Designing a minibinder against CinA

The target is competence/damage-inducible protein CinA from Murinocardiopsis flavida, possibly a single domain of it.

Target sequence: MLVERGLTLAAAESLTGGLIGATITAVPGVSASYLGGVISYDNQVKTGVLGVPADLLERCGAVHPEVATAMALGVRRLVPATFGLAVTGVAGPDPQDGRPPGTVFAAVAGPGGSVRSAEFALSGDRALIRNDTVLHGLELVAAMVAEIKPK

Starting binder sequence: QILRNYFYAKLIVEYLLYGDGSVTTPEEFEEDFIEWAKENYDDDGDEIIFTDENGESAVFKVEELEERFRKLFQ

Computed backbone of the complex, before any changes:
């Protein structure tokens, strides 16, 4: 899909701490399509690098669907890439921003201002939540690149 | 669980890079991905054996993948 169509991907990570990029780059030949990403672990990086509105983070905290969308749009624009994947959520063990561990928001931004988003309620410990986020984020990218419309 | 999820994530990345998918429904996506995986890896009809470039492998039941896609598009 990506290689044949000459399309590119970038990632904006938070709770995953670089695991999305590490997983993607473990696959041989990925350099044809994956350009890189930003690990926006702190809100300062979300705002300063990805352009997430500071007032949005102040009102809603970082674990929020609009923040995931803003991060995806930001990384797509910054690199630039055809698609931008973003994830933000609570790996645990403690809750964050009023959300329990396992709460994850993901977004993929693409051409023409298109955005596909999802919310996950993941189970398990910190390590499992982080790795499941990688998988769910990549599945969301695949659905968008394949041009599947949400129902 | 983590290692299996890691192998599955790598399989999704390969499908992203090299898959032929042009689909409009979650069911079509699921079918295309599973068919692509069966064409590229060993299968017995009910299971797919993903083997990476290092010879390391993980086994995925087709029904497990189907359940996973249902959750993704809910």
């Amino acid at each position: 899909m990506l290689v044949e169509r000459g399309l590119t991907l970038a990632a904006a990570e938070s709770l995953t701490g670089g695991l999305i990029g590490a997983t993607i780059t473990a696959v041989p030949g990925v350099s044809a399509s994956y350009l890189g990403g930003v690990i926006s672990y702190d809100n300062q990086v979300k705002t300063g690098v990805l352009g997430v509105p500071a007032d949005l983070l102040e009102r809603c905290g970082a674990v929020h669907p609009e923040v995931a969308t803003a991060m995806a749009l930001g990384v797509r624009r910054l690199v630039p890439a055809t698609f931008g994947l973003a994830v933000t959520g609570v790996a645990g063990p403690d809750p964050q921003d009023g959300r329990p561990p396992g709460t994850v928001f993901a977004a993929v931004a693409g051409p023409g201002g298109s955005v596909r988003s999802a919310e996950f309620a993941l189970s398990g410990d910190r390590a499992l939540i982080r790795n499941d986020t990688v998988l769910h984020g990549l599945e969301l990218v695949a659905a968008m690149v394949a041009e599947i419309k949400p129902k | 669980q983590i290692l299996r999820n890691y192998f599955y994530a790598k399989l999704i990345v390969e499908y992203l890079l090299y898959g032929d998918g042009s689909v409009t429904t979650p069911e079509e996506f699921e079918e295309d991905f599973i068919e692509w995986a069966k064409e590229n890896y060993d299968d017995d009809g009910d299971e797919i054996i993903f083997t990476d470039e290092n010879g390391e492998s993980a086994v995925f039941k087709v029904e497990e993948l189907e359940e996973r896609f249902r959750k993704l598009f809910q």

All structures and outcomes described here were computed, and none was measured in an experiment.

Trial 1. The change p.Asp32Ser replaced a residue in the binder's helix 2 that had no steady contact with the target. The variant came out ahead in the prediction and became the current lead. Ser32 made no steady contact either, but the backbones of binder Gly21 and Leu72 gained hydrogen bonds to target Glu4 and Arg116, respectively, and binder Thr24 reached target Pro150. Any benefit was probably indirect.

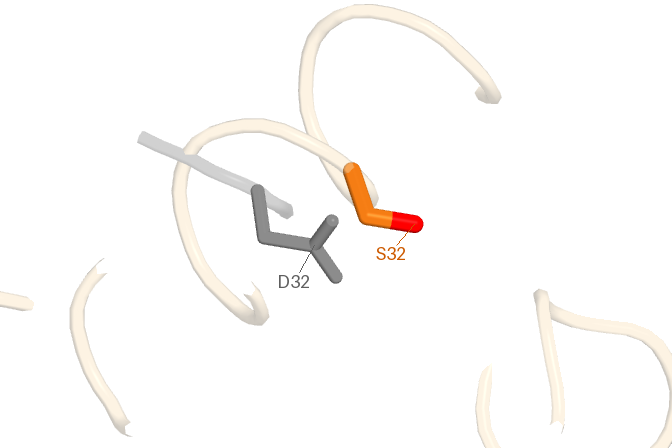
The p.Asp32Ser site, with the old side chain in gray and the new one in orange; target residues are blue in close-ups, but none is near enough to appear here. Dashes in these pictures mark polar contacts in a single prediction; the text goes by what most predictions agree on, which may be fewer bonds.

Trial 2. In p.Tyr15Ala + p.Thr24Ser, the helix 1 tyrosine had rested against target Met1, and the loop threonine against target Lys149 and Pro150. The calculation strongly disfavored the pair. Ala15 only grazed Met1, and Ser24 kept just Lys149. Removing the ring that covered the methionine was a plausible cause, although it was not tested alone.

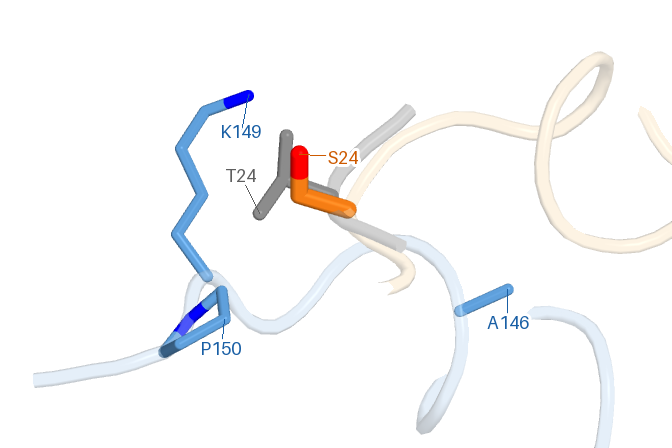
The p.Thr24Ser site with target Ala146, Lys149 and Pro150.

Trial 3. The change p.Gly19Phe fell in the loop after helix 1, where glycine formed a backbone hydrogen bond with target Met1. It was predicted to be tolerated, without a gain, and was not kept. Phe19 preserved the bond and added packing against Met1, perhaps offset by the loss of the bond from binder Gly21 to target Glu4.

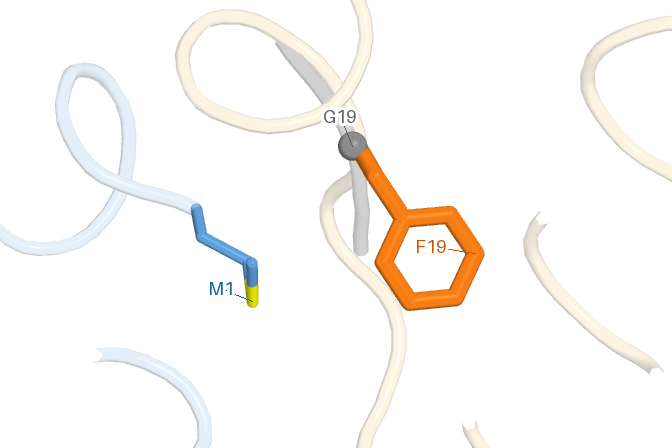
The p.Gly19Phe site with target Met1.

Trial 4. Three changes came together in p.Val13Ala + p.Gly21Thr + p.Phe29Ser. Val13 in helix 1 had contacted target Ile24, Val27 and Leu138, the Gly21 backbone had bonded to target Glu4, and Phe29 in helix 2 had covered target Met1, Ala142 and Ala146. This was a much poorer predicted binder. Thr21 touched Met1, Glu4 and Arg5 and bonded to Glu4, but Ala13 hardly reached the target and Ser29 lost steady contact. Shrinking two hydrophobic side chains probably outweighed the added loop contacts.

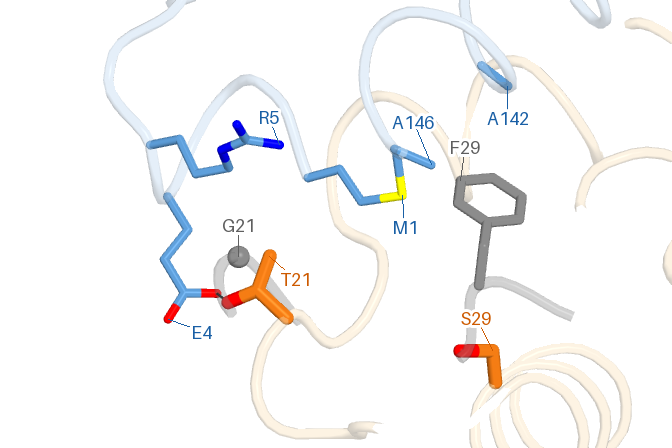
The p.Gly21Thr and p.Phe29Ser sites with target Met1, Glu4, Arg5, Ala142 and Ala146.

Trial 5. The change p.Leu72Ile altered a helix 3 residue that lay against target Glu139 and Ala143, with its backbone bonded to target Arg116. By the model, the variant was less likely to bind. Ile72 kept the packing but lost the bond, and binder Leu16 lost its backbone bond to target Met1. Isoleucine branches closer to the backbone than leucine and may have fitted this helical site less well.

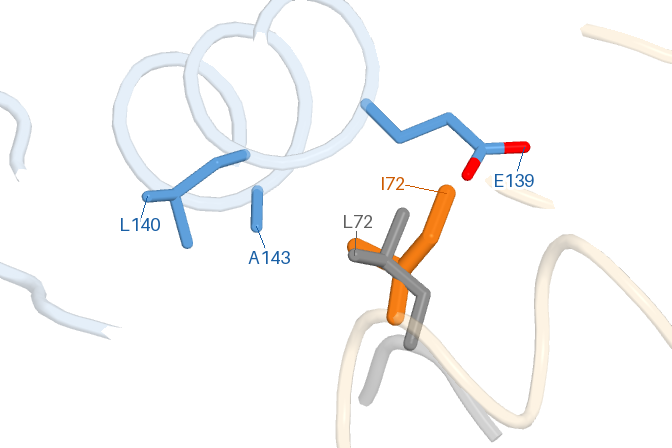
The p.Leu72Ile site with target Glu139, Leu140 and Ala143.

Trial 6. With p.Leu72Trp, a large ring replaced the same leucine beside target Glu139 and Ala143. The design came out behind in the prediction. Trp72 retained Glu139 and the bond to target Arg116, but touched target Ala142 instead of Ala143. Keeping that bond was therefore not enough, which suggested that leucine's size and shape mattered.

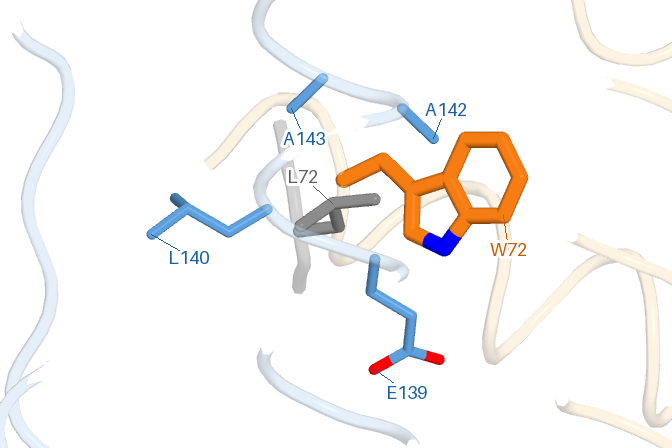
The p.Leu72Trp site with target Glu139, Leu140, Ala142 and Ala143.

Trial 7. In p.Gly19His + p.Phe29Tyr, both original residues had met target Met1, the glycine through its backbone, and Phe29 had also covered target Ala142 and Ala146. The combination was predicted to be very damaging. His19 kept the backbone bond and leaned on Met1, while Tyr29 held only the alanines. Since position 19 had accepted a ring before, the tyrosine hydroxyl on a nonpolar patch was a reasonable but unconfirmed suspect.

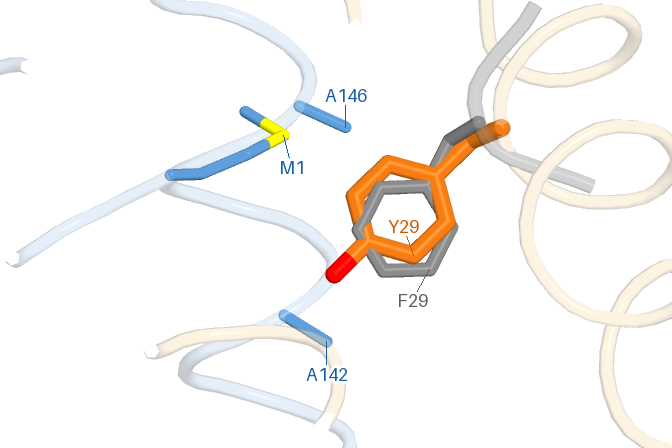
The p.Phe29Tyr site with target Met1, Ala142 and Ala146.

Trial 8. The pair p.Val13Leu + p.Thr24Ser changed the valine facing target Ile24, Val27 and Leu138 and the threonine next to target Lys149 and Pro150. The calculation disfavored it. Leu13 kept all three partners, Ser24 merely brushed target Ile148, and binder Lys10 left target Val27. The longer leucine may have crowded its site, but the two effects were not separated.

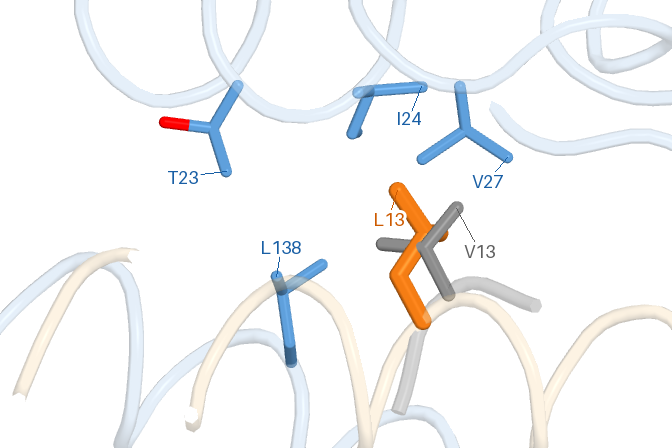
The p.Val13Leu site with target Thr23, Ile24, Val27 and Leu138.

Trial 9. In p.Tyr8Leu + p.Lys10Leu + p.Thr24Ser, the two helix 1 residues had touched target Leu135 and Val27, respectively, and Thr24 had touched target Lys149 and Pro150. The variant came out level in the prediction, so the current lead stayed. Leu8 held Leu135, Leu10 shifted to target Thr23, and Ser24 again only skimmed target Ile148. The threonine's contacts thus looked dispensable, pointing toward the other changes in trials 2 and 8.

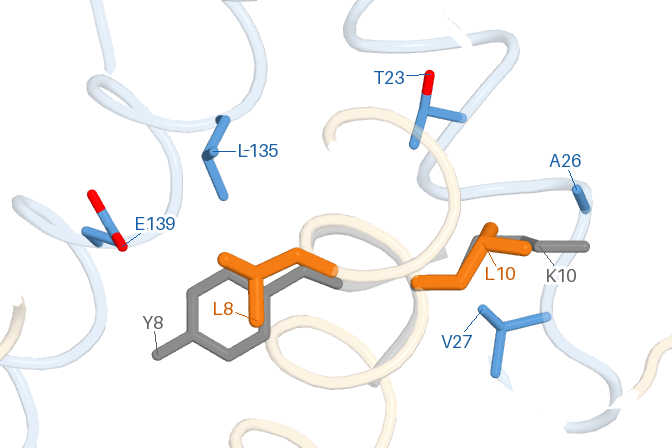
The p.Lys10Leu and p.Tyr8Leu sites with target Thr23, Ala26, Val27, Leu135 and Glu139.

Trial 10. The change p.Ile2Val shortened a side chain at the start of helix 1 that contacted target Ala127, Leu128 and Asn131. By the model, it was about as likely to bind as the current lead, and it was not adopted. Val2 reached the same three residues, so the extra carbon apparently added little.

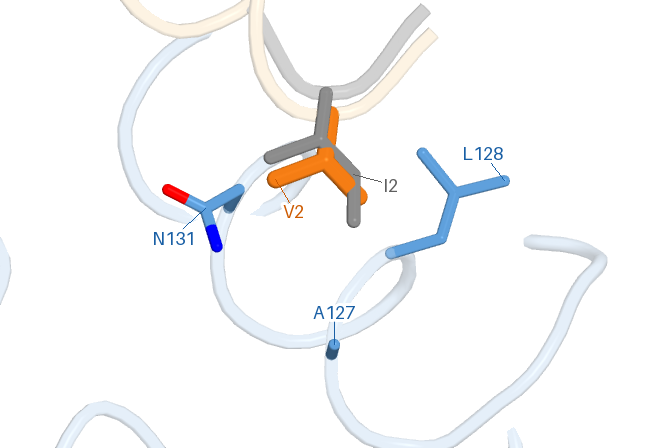
The p.Ile2Val site with target Ala127, Leu128 and Asn131.

Trial 11. Before p.Lys10Gln + p.Thr25Val + p.Leu72Ile, Lys10 had lain against target Val27, loop residue Thr25 had grazed target Ala146, and Leu72 had contacted target Glu139, Ala143 and Arg116. The variant fell far behind in the prediction. Gln10 touched the target only lightly, Val25 had no steady contact, and Ile72 again lost Arg116. The isoleucine had already been disfavored alone, and weaker contacts from the other two may have deepened the loss.

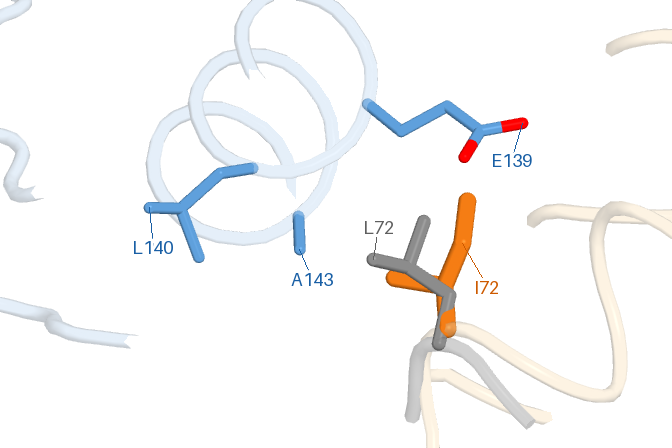
The p.Leu72Ile site with target Glu139, Leu140 and Ala143.

Trial 12. In p.Leu17Pro + p.Thr25Ile, the leucine near the end of helix 1 had made backbone bonds with target Met1 and Val3 and packed against target Val3 and Val30. Thr25 had scarcely reached target Ala146. The result was far less likely to bind, by the model. No reliable bound arrangement emerged, so new contacts could not be assigned. Proline lacks a backbone amide hydrogen and disrupts helices, making it the likelier cause.

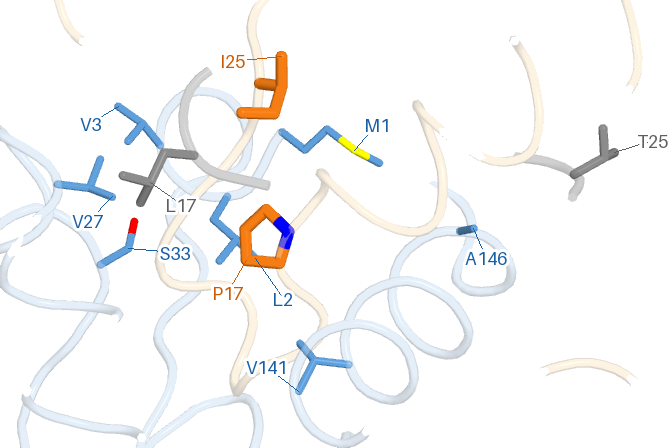
The p.Leu17Pro and p.Thr25Ile sites, laid onto the earlier design's pose, with target Met1, Leu2, Val3, Val27, Ser33, Val141 and Ala146.

Trial 13. The change p.Phe73Met replaced a helix 3 ring lying on target Ala143 and Ala146. It gave a poorer predicted binder. Met73 touched both alanines, but binder Leu16 lost its backbone bond with target Met1. A rigid ring may cover this shallow surface better than a flexible chain.

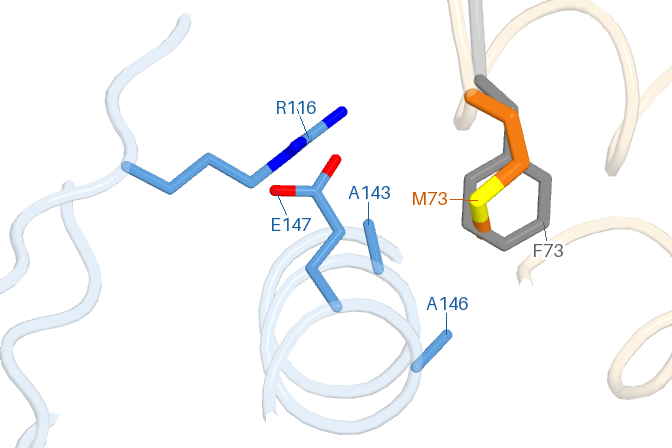
The p.Phe73Met site with target Arg116, Ala143, Ala146 and Glu147.

Trial 14. Two loop residues changed in p.Thr24Ser + p.Asp43Asn: Thr24 had touched target Lys149 and Pro150, while Asp43 had no steady partner. The pair was predicted to be advantageous and became the current lead. Ser24 kept Lys149, Asn43 still had no partner, and binder Ile12 gained target Glu139. These contacts did not clearly explain the improvement, though removing a negative charge may have helped.

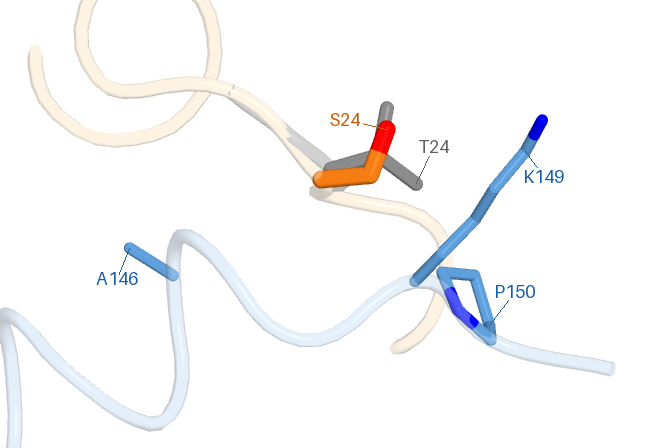
The p.Thr24Ser site with target Ala146, Lys149 and Pro150.

Trial 15. On its own, p.Tyr8Leu replaced the helix 1 ring that rested on target Leu135. The calculation neither favored nor disfavored it, and the current lead stood. Leu8 kept that contact, and binder Arg68 packed against target Leu135 and Glu139. An aliphatic side chain seemed to serve as well as an aromatic one here.

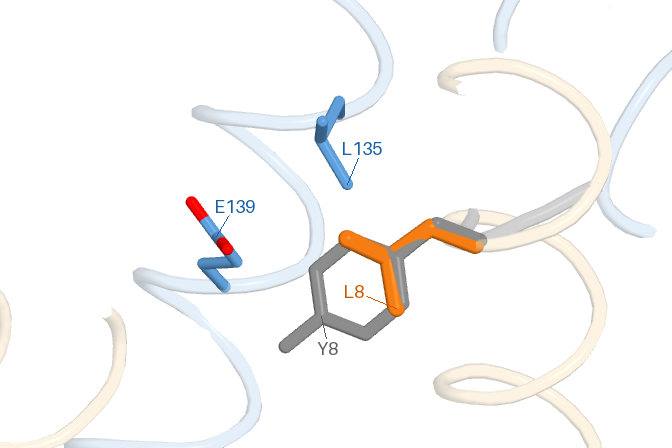
The p.Tyr8Leu site with target Leu135 and Glu139.

Trial 16. The change p.Val13Trp enlarged the residue facing target Ile24, Val27 and Leu138. The variant was disfavored by the calculation. Trp13 additionally reached target Leu2, Leu9, Val30 and Tyr34 and bonded to the Ile24 backbone, while binder Lys10 and Ile12 lost their hold on target Val27 and Glu139, respectively. Despite its added contacts, the ring was probably too bulky for the helix to sit well.

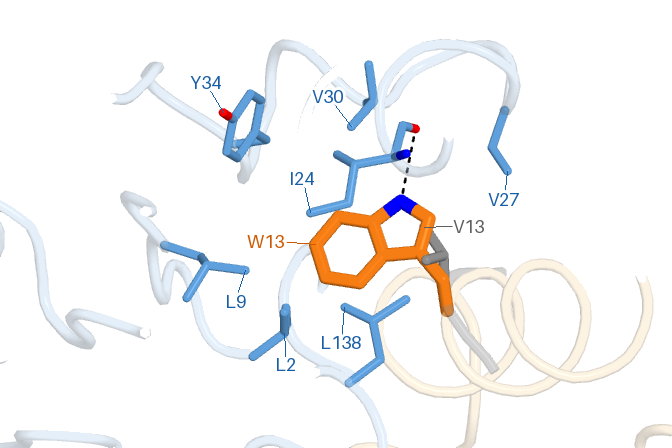
The p.Val13Trp site with target Leu2, Leu9, Ile24, Val27, Val30, Tyr34 and Leu138.

Trial 17. In p.Tyr8Leu + p.Asp42Glu + p.Glu66Arg, Tyr8 had contacted target Leu135, while Asp42 in a loop and Glu66 in helix 3 had no steady target contacts. This was a better predicted binder and became the current lead. Leu8 kept Leu135, which binder Arg68 also reached, and Glu42 and Arg66 remained without steady partners. Because the leucine alone had been neutral, the gain probably involved the other changes, perhaps through charge or the binder's own fold.

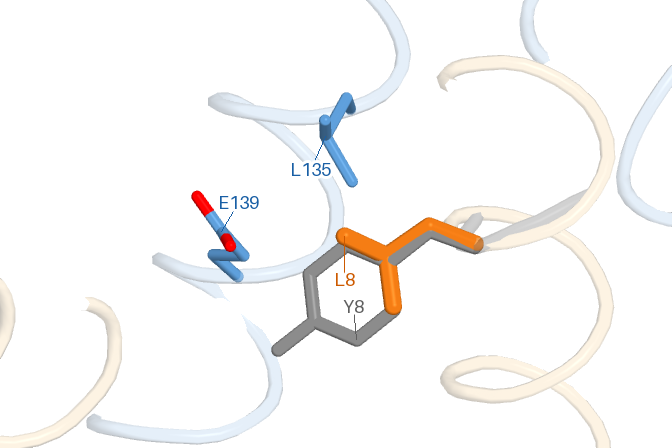
The p.Tyr8Leu site with target Leu135 and Glu139.

Trial 18. The change p.Phe69Met affected a helix 3 residue with no steady target contact. It was predicted to be damaging and was dropped. Met69 just brushed target Glu139, and binder Arg68 left target Leu135, although binder Phe29, Leu72 and Phe73 regained contacts. The contacts gave no clear explanation, but the ring may have supported the binder's core.

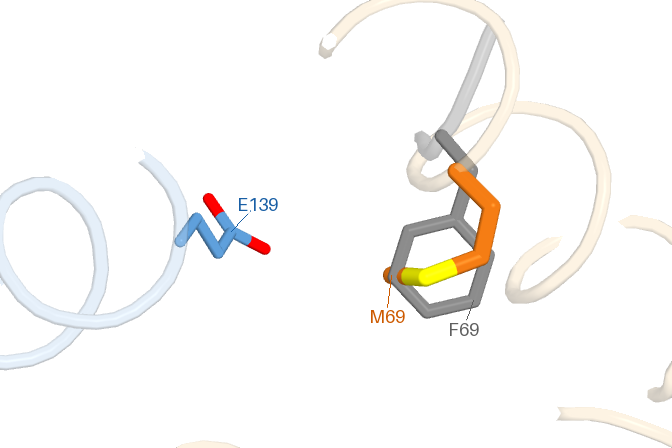
The p.Phe69Met site with target Glu139.

The best design overall came from trial 17 and carried p.Tyr8Leu + p.Thr24Ser + p.Asp32Ser + p.Asp42Glu + p.Asp43Asn + p.Glu66Arg. It came out far ahead of the start in the prediction, with a confidently modelled interface.

Final binder sequence: QILRNYFLAKLIVEYLLYGDGSVSTPEEFEESFIEWAKENYENDGDEIIFTDENGESAVFKVEELRERFRKLFQ

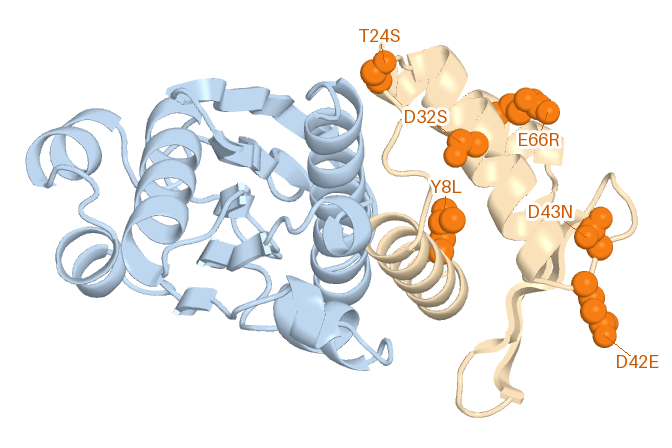
The final complex, with the target in pale blue, the binder in pale orange and the side chains that differ from the start as orange spheres.

The predictions favored a hydrophobic helix 1 lying between the target's Ile24 and Val27 on one side and Leu135, Leu138 and Ala142 on the other. Binder Ile12, Val13, Leu16 and Leu17 carried this face, and valine at position 13 fared better than variants with smaller or larger residues. Binder Leu16, Leu17 and Gly19 also made backbone bonds with the target's first three residues, beside the Tyr15 ring on target Met1. Binder Phe29, Leu72 and Phe73 covered the target's alanine-rich helix surface, where the calculations preferred these nonpolar shapes. Two polar links, never varied, joined binder Asn5 to target Asp132 and binder Arg68 to target Glu139 by a hydrogen bond and a salt bridge, respectively.

Binder positions 2 and 8 accepted smaller hydrophobic residues, position 19 accepted phenylalanine, and position 24 accepted serine. The predictions argued against proline at 17, alanine at 15 and polar groups at 29, all seen only in combinations, and against methionine at 69 or 73. Every favored step removed an acidic residue outside the direct interface. The predictions thus favored keeping the hydrophobic face intact on a less negative binder, although charge itself was not shown to be the cause.